Biochemist: The target is Thymocyte nuclear protein 1, with this sequence: MAERRYWLMKSEPNAYSFTDLTNEDDSTAEWDGVRNYQARNTMRDDMKQGEGVIFYHSNAKPPGAVGTAVIVREGYPDNTAWDPDSEHPDPKSTPENPIWYMVDIKAVSEFKRFVPLREIKETPGLENMPLVKNSRLSVQPVSKEEWDIILELGMND

The starting minibinder is: NLSIEEILKILDMSIEEIKKLNSSQFIDELENGLYEKYGVILEVPSYDEDEGILEYVIKEASIKHPKYKDMIISIIEFYRELKSQ

The two are predicted to dock like this:
Amino acid sequence: MAERRYWLMKSEPNAYSFTDLTNEDDSTAEWDGVRNYQARNTMRDDMKQGEGVIFYHSNAKPPGAVGTAVIVREGYPDNTAWDPDSEHPDPKSTPENPIWYMVDIKAVSEFKRFVPLREIKETPGLENMPLVKNSRLSVQPVSKEEWDIILELGMND
Amino acid sequence: NLSIEEILKILDMSIEEIKKLNSSQFIDELENGLYEKYGVILEVPSYDEDEGILEYVIKEASIKHPKYKDMIISIIEFYRELKSQ
Repeated sequence: MAERRYWLMKSEPNAYSFTDLTNEDDSTAEWDGVRNYQARNTMRDDMKQGEGVIFYHSNAKPPGAVGTAVIVREGYPDNTAWDPDSEHPDPKSTPENPIWYMVDIKAVSEFKRFVPLREIKETPGLENMPLVKNSRLSVQPVSKEEWDIILELGMND
Repeated sequence: NLSIEEILKILDMSIEEIKKLNSSQFIDELENGLYEKYGVILEVPSYDEDEGILEYVIKEASIKHPKYKDMIISIIEFYRELKSQ
């Protein structure tokens, strides 16, 4: 029925790297701390279990795609919002009326070759990605065609 | 013409919180507020961290979101005034 979709999710490697994800129990983590409404809506309403994720290192030198993951738990309330000791608390979000949502992702494959943003910008077929259009959005859609191109770049030595 | 109260509701922030933001962080909050309240999607370069980002957003609003242009400009000018004090 629904076509399998693909996503790109940004993380600052100094905060949480792909290596950190790989080292989690079952290489699975909650994707918490998202406080952007557009990204929240994507995670809450659109992402489905089994959909592919490009793990992207942002605010790095250089920034780029480092591996793939898969959605393993669909959108549910982000409890770190009501934890005042967390990195991104929001007192307006409560267990009774949650504002923020997260998904769980599991690492699938580390790319054999880091795929820097500069190369992505120069690659035919990727020019319509929000990433190439300089979107600041940390959770972005990726077409099947864009997915296949990026995987070819990252999985070939 | 937006009142200060309306601006603060769109940003969902106090004046003191807004004063602490640099231009890039302010644009993040503006993007979030505009999306939540009006469904407006700004597409601002993720690597543009300098003072030019506010002018970039004004230009993008004029082209892509003319209905909201005056509102967006008002909010940006409010931020500039706060930072100049």

Structural biologist: All structures and effects on binding here are computed by a model, not measured.

Biochemist: The first round changes the binder's D to Q at position 28, Y to S at 35 and S to Q at 46. What happens?

Structural biologist: The result is a far poorer predicted binder, with no reliable placement on the target. Originally, D28 forms a salt bridge with target R136, Y35 lies against target Y37 and Q38 while hydrogen bonding to N41, and S46 pairs backbones with target N134. Losing the charge or the ring could be costly, but their effects can't be separated.

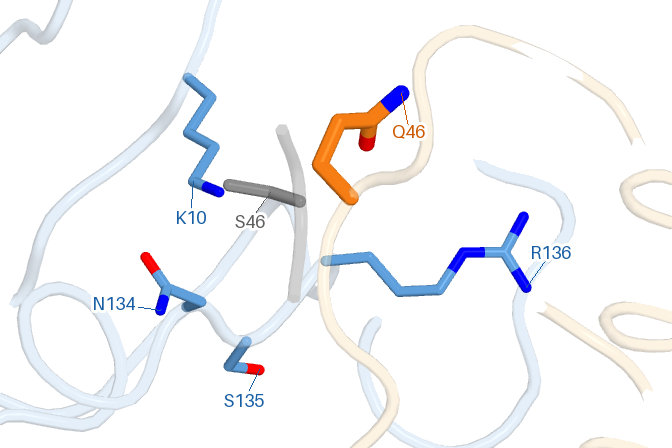
S to Q at position 46 near target N134, S135 and R136, with the old side chain gray, the new one orange and target residues blue. Here and below, any dashes link polar atoms that lie close in one sampled model; the text counts only contacts that most of the models share.

Biochemist: What about D to Q at position 12, S to W at 24 and V to E at 44?

Structural biologist: They are predicted to be strongly deleterious. In the starting design, still our reference, D12 pairs with the charge of target K92, while S24 hydrogen bonds to target R136 and V44 rests against it. The variant has no dependable pose, so crowding by tryptophan is only one possible cause.

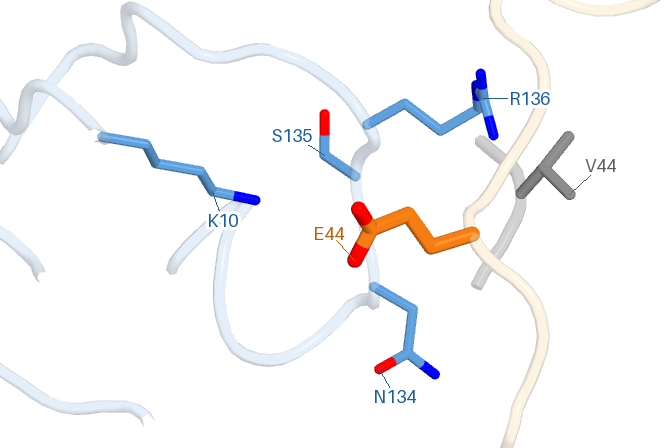
V to E at position 44, with target N134, S135 and R136.

Biochemist: And E to P at position 36, I to V at 41 and E to P at 43?

Structural biologist: The modelled interface deteriorates sharply, leaving the docking uncertain. In the reference, E36 contacts target Y37, I41 contacts target Q38, and E43 has no lasting partner. Position 36 is helical, so proline, which lacks a backbone amide hydrogen, may distort it.

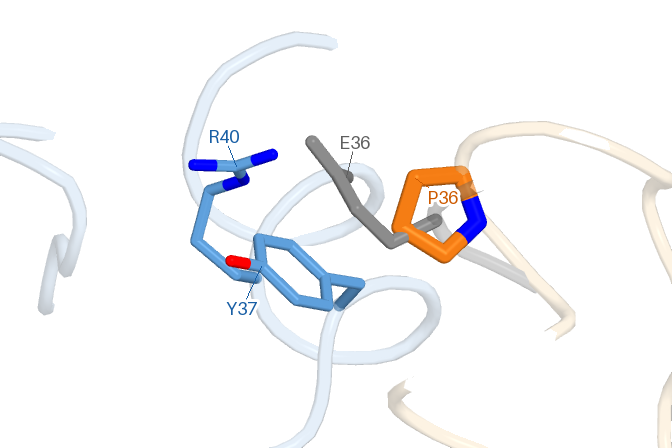
E to P at position 36, with target Y37 and R40.

Biochemist: Suppose I to V at position 41 comes with E to D at 49.

Structural biologist: That is predicted to be neutral, and the reference stays. The shorter valine only grazes target Q38, and loop position 49 has no stable contact with either acid. The isoleucine's packing seems dispensable.

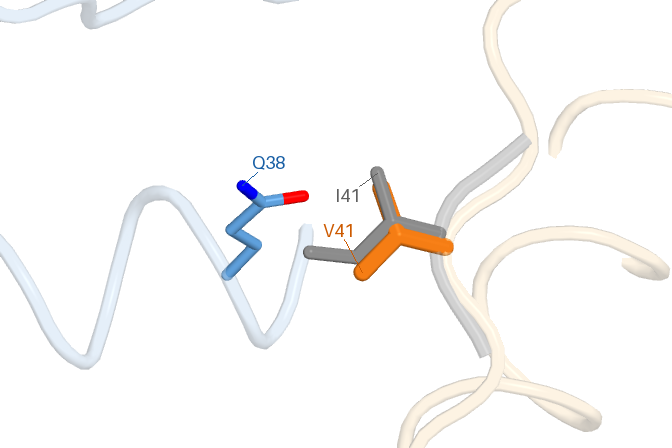
I to V at position 41, with target Q38.

Biochemist: Next come E to I at position 31, I to V at 41 and E to N at 43.

Structural biologist: This is a better predicted binder and becomes the reference. Helical position 31 trades its salt bridge with target R136 for light contact with target N36 and R136. V41 grazes target Q38, and N43 now brushes target K133. These faint contacts don't explain the gain, though the previous round suggests valine isn't its source.

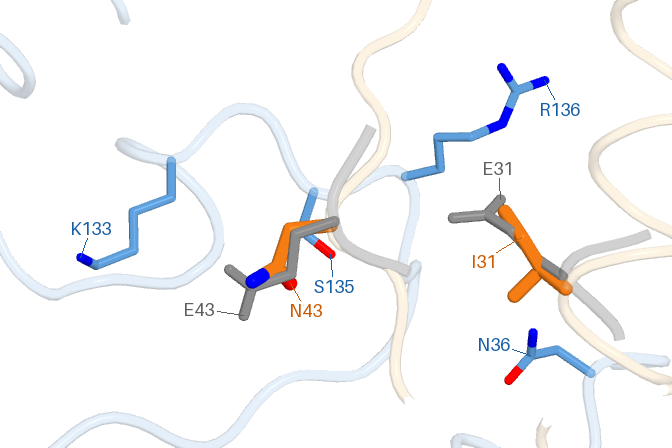
E to I at position 31 and E to N at 43, with target N36, K133, S135 and R136.

Biochemist: On that reference, what does P to N at position 45 do?

Structural biologist: It is far inferior by the score. The backbone of P45 hydrogen bonds to target R136, whereas the variant can't be placed with confidence. Proline may help shape the loop in this sequence context.

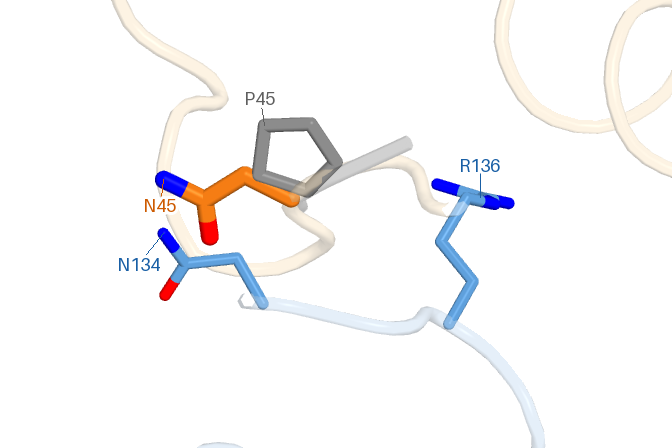
P to N at position 45, with target N134 and R136.

Biochemist: How about Y to E at position 35 with V to K at 44?

Structural biologist: The pair gives a much poorer predicted binder, without a trustworthy pose. Glutamate removes the ring lying against target Y37 and Q38, and lysine puts a positive charge where valine meets target R136. Either could be responsible.

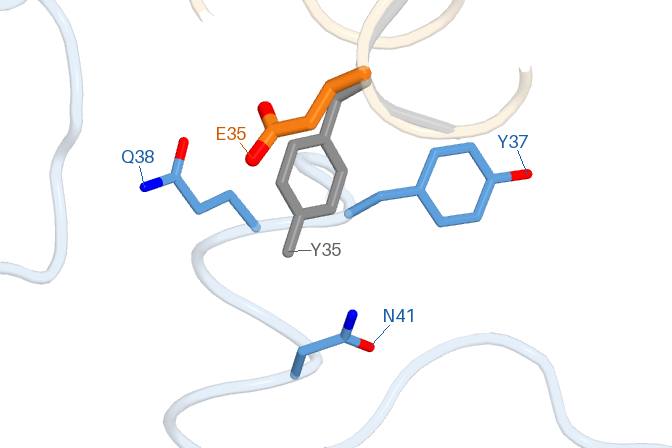
Y to E at position 35, with the variant laid onto the reference's pose beside target Y37, Q38 and N41.

Biochemist: What follows from N to D at position 32 and E to Q at 36?

Structural biologist: The modelled interface deteriorates greatly. N32 hydrogen bonds to the backbone of target R35 and Y37; D32 keeps its packing and the Y37 bond but loses the R35 bond, perhaps because aspartate can't donate a hydrogen as the amide does. Q36 still rests on target Y37. Binder D12 also loses a backbone hydrogen bond to target K92.

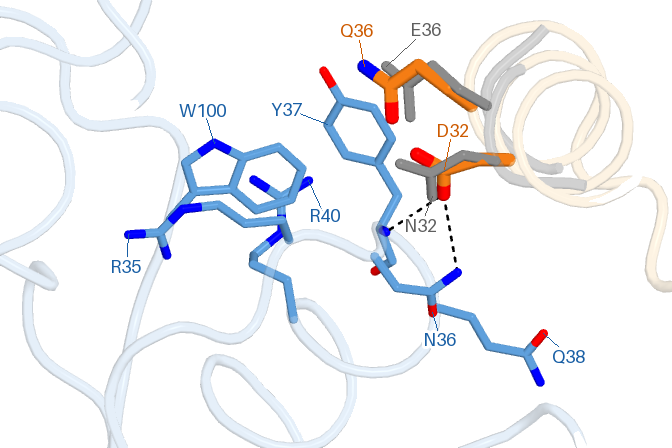
N to D at position 32 and E to Q at 36, with target R35, N36, Y37 and their neighbours.

Biochemist: And I to D at position 31 with K to N at 64?

Structural biologist: That is predicted to be deleterious. D31 still brushes target N36 but no longer reaches target R136, and binder N32 loses its packing against N36. Position 64 has no steady contact before or after. An acid at 31 evidently doesn't guarantee a salt bridge.

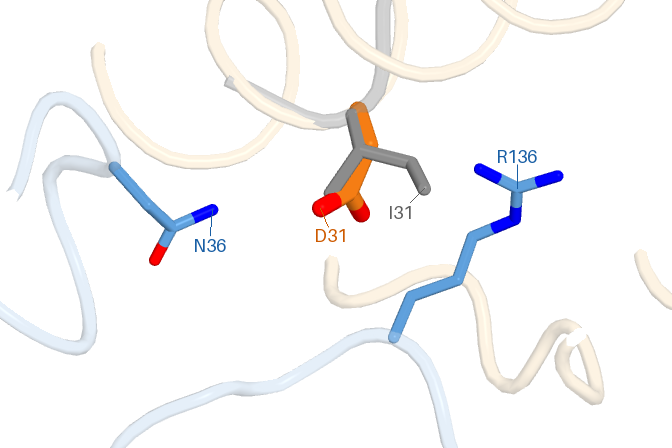
I to D at position 31, with target N36 and R136.

Biochemist: Now take P to N at position 45 with Y to E at 47.

Structural biologist: The modelled interface improves, and both changes enter the reference. In place of proline's backbone bond to target R136, N45 hydrogen bonds to the backbone of target V132 and leans on K133. E47 gives up tyrosine's slight contact with R136, while binder V44 gains backbone hydrogen bonding with target S135. Asparagine alone fares badly on the same reference, so the change at 47 makes the difference, perhaps by letting the loop resettle. E47 alone is untested.

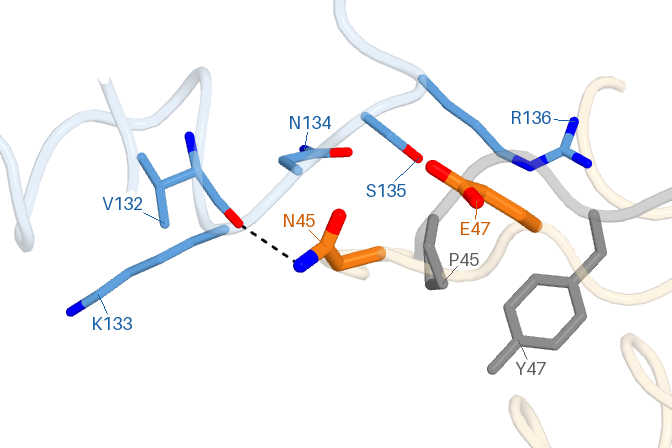
P to N at position 45 and Y to E at 47, with target V132 through R136.

Biochemist: What of E to F at position 36 and I to W at 53?

Structural biologist: By the score, that is greatly inferior. F36 still contacts target Y37, but W53 loses isoleucine's faint touch on target R136, and the binder shifts. Although S46 gains packing against R136, binder N32 comes off target N36, and binder N43 loses the hydrogen bond and packing it has with target N134 in the reference. The added bulk may force the move.

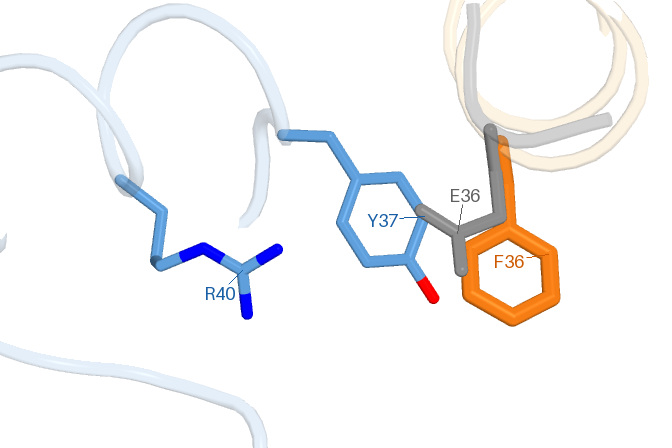
E to F at position 36, with target Y37 and R40.

Biochemist: How does L to H at position 42 fare?

Structural biologist: It is predicted to be highly deleterious. Leucine only skims target N134 and histidine has no steady contact, but binder V44 loses a backbone hydrogen bond to target S135. The leucine may therefore support the loop's shape.

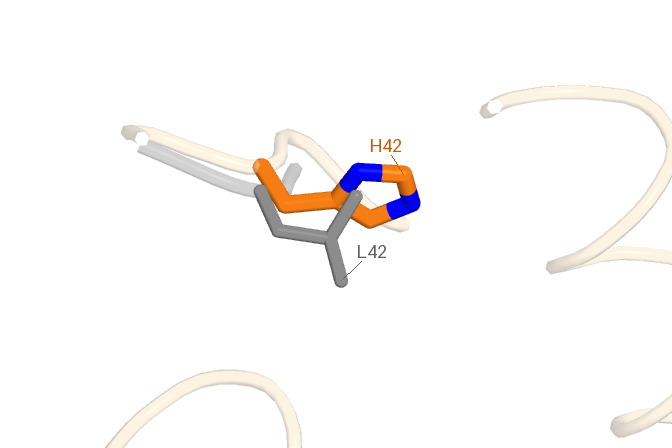
L to H at position 42, with no target residue near enough to draw.

Biochemist: Then Y to M at position 35, N to V at 45 and S to M at 46?

Structural biologist: This is a far poorer predicted binder, and its placement is unresolved. Methionine lacks the ring and hydroxyl that Y35 presents to target Y37, Q38 and N41, and valine has no amide to offer the backbone of target V132. Both are plausible causes, though S46, only lightly touching target S135, can't be excluded.

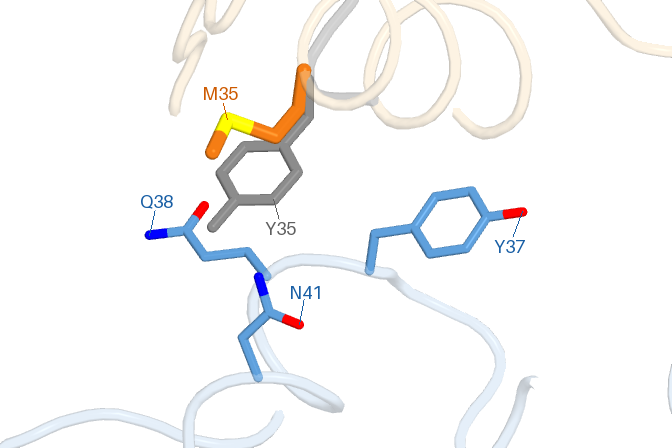
Y to M at position 35, with the variant laid onto the reference's pose beside target Y37, Q38 and N41.

Biochemist: What happens with S to D at position 24 and E to F at 36?

Structural biologist: The modelled interface deteriorates severely, with no convincing pose. Aspartate may not fit where S24 hydrogen bonds to target R136, despite its complementary charge. But phenylalanine, replacing the E36 that meets target Y37, also appears in an earlier poor variant, so the blame is unclear.

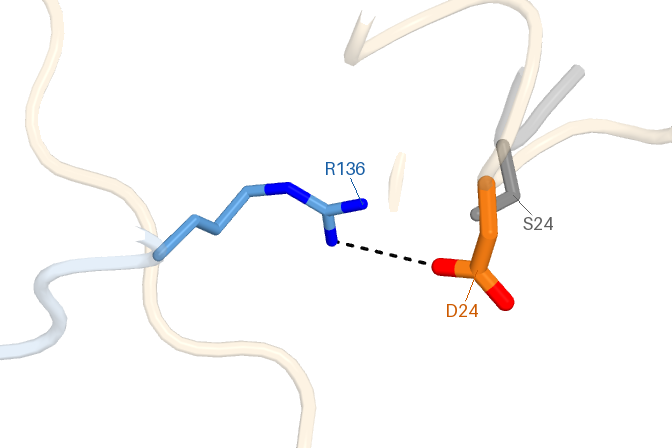
S to D at position 24, with target R136.

Biochemist: And N to S at position 32, E to D at 36 and V to T at 44?

Structural biologist: Together they are far inferior by the score, and no reliable complex emerges. The shorter side chains at 32 and 36 may fall short of target R35 through Y37, while threonine adds polarity where valine lies against target R136.

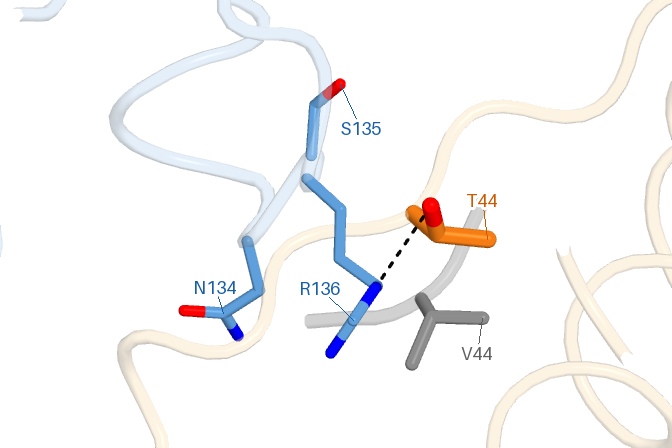
V to T at position 44, with target N134, S135 and R136.

Biochemist: What does S to D at position 46 do?

Structural biologist: It is predicted to be beneficial and is carried forward. Serine only grazes target S135. Aspartate hydrogen bonds to it through both backbone and side chain, and lies against target R136 in a salt bridge. This lone change earns the credit, probably because its short carboxylate suits both neighbours.

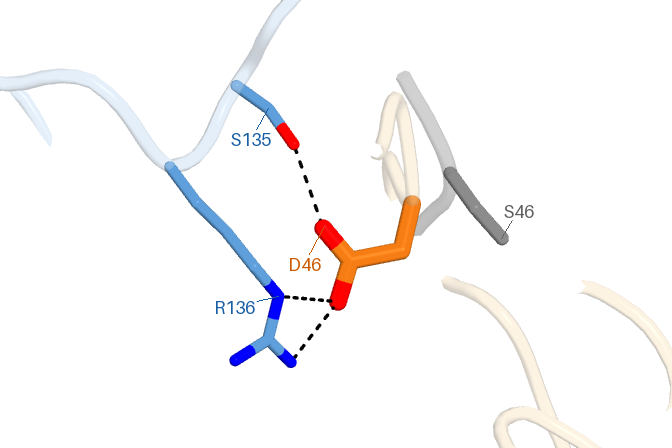
S to D at position 46, with target S135 and R136.

Biochemist: Which design is best overall?

Structural biologist: That one, a far better predicted binder than the start. It carries I31, V41, N43, N45, D46 and E47: NLSIEEILKILDMSIEEIKKLNSSQFIDELINGLYEKYGVVLNVNDEDEDEGILEYVIKEASIKHPKYKDMIISIIEFYRELKSQ

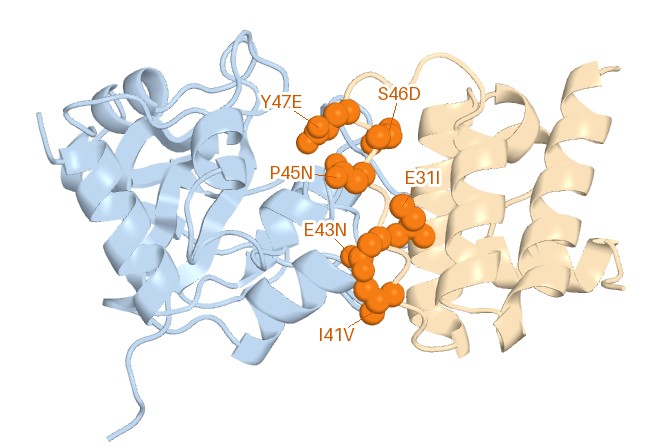
The whole final complex, with the target pale blue, the binder pale orange and side chains that differ from the start as orange spheres.

Biochemist: So what does this target want from a binder?

Structural biologist: The predictions favor engaging two patches. At target R35 through N41, they favor a binder helix with an amide at 32 for backbone hydrogen bonds, tyrosine at 35 for packing and hydrogen bonding, and glutamate at 36 against target Y37.

At target V132 through R136, they favor surrounding the arginine with a small hydroxyl at binder position 24, acids at 28 and 46, and valine at 44, whose backbone also pairs with target S135. Binder asparagines at 43 and 45 reach target N134 and V132, although N45 is favored only alongside E47, which finally forms a salt bridge with target K121. Binder D12 adds a backbone bond to target K92.

The predictions also favor keeping leucine at binder position 42, despite its slight contact. They argue against proline or added bulk at 36, removing the ring at 35, replacing the amide at 32, and polar or charged residues at 44, though those warnings all come from combined changes.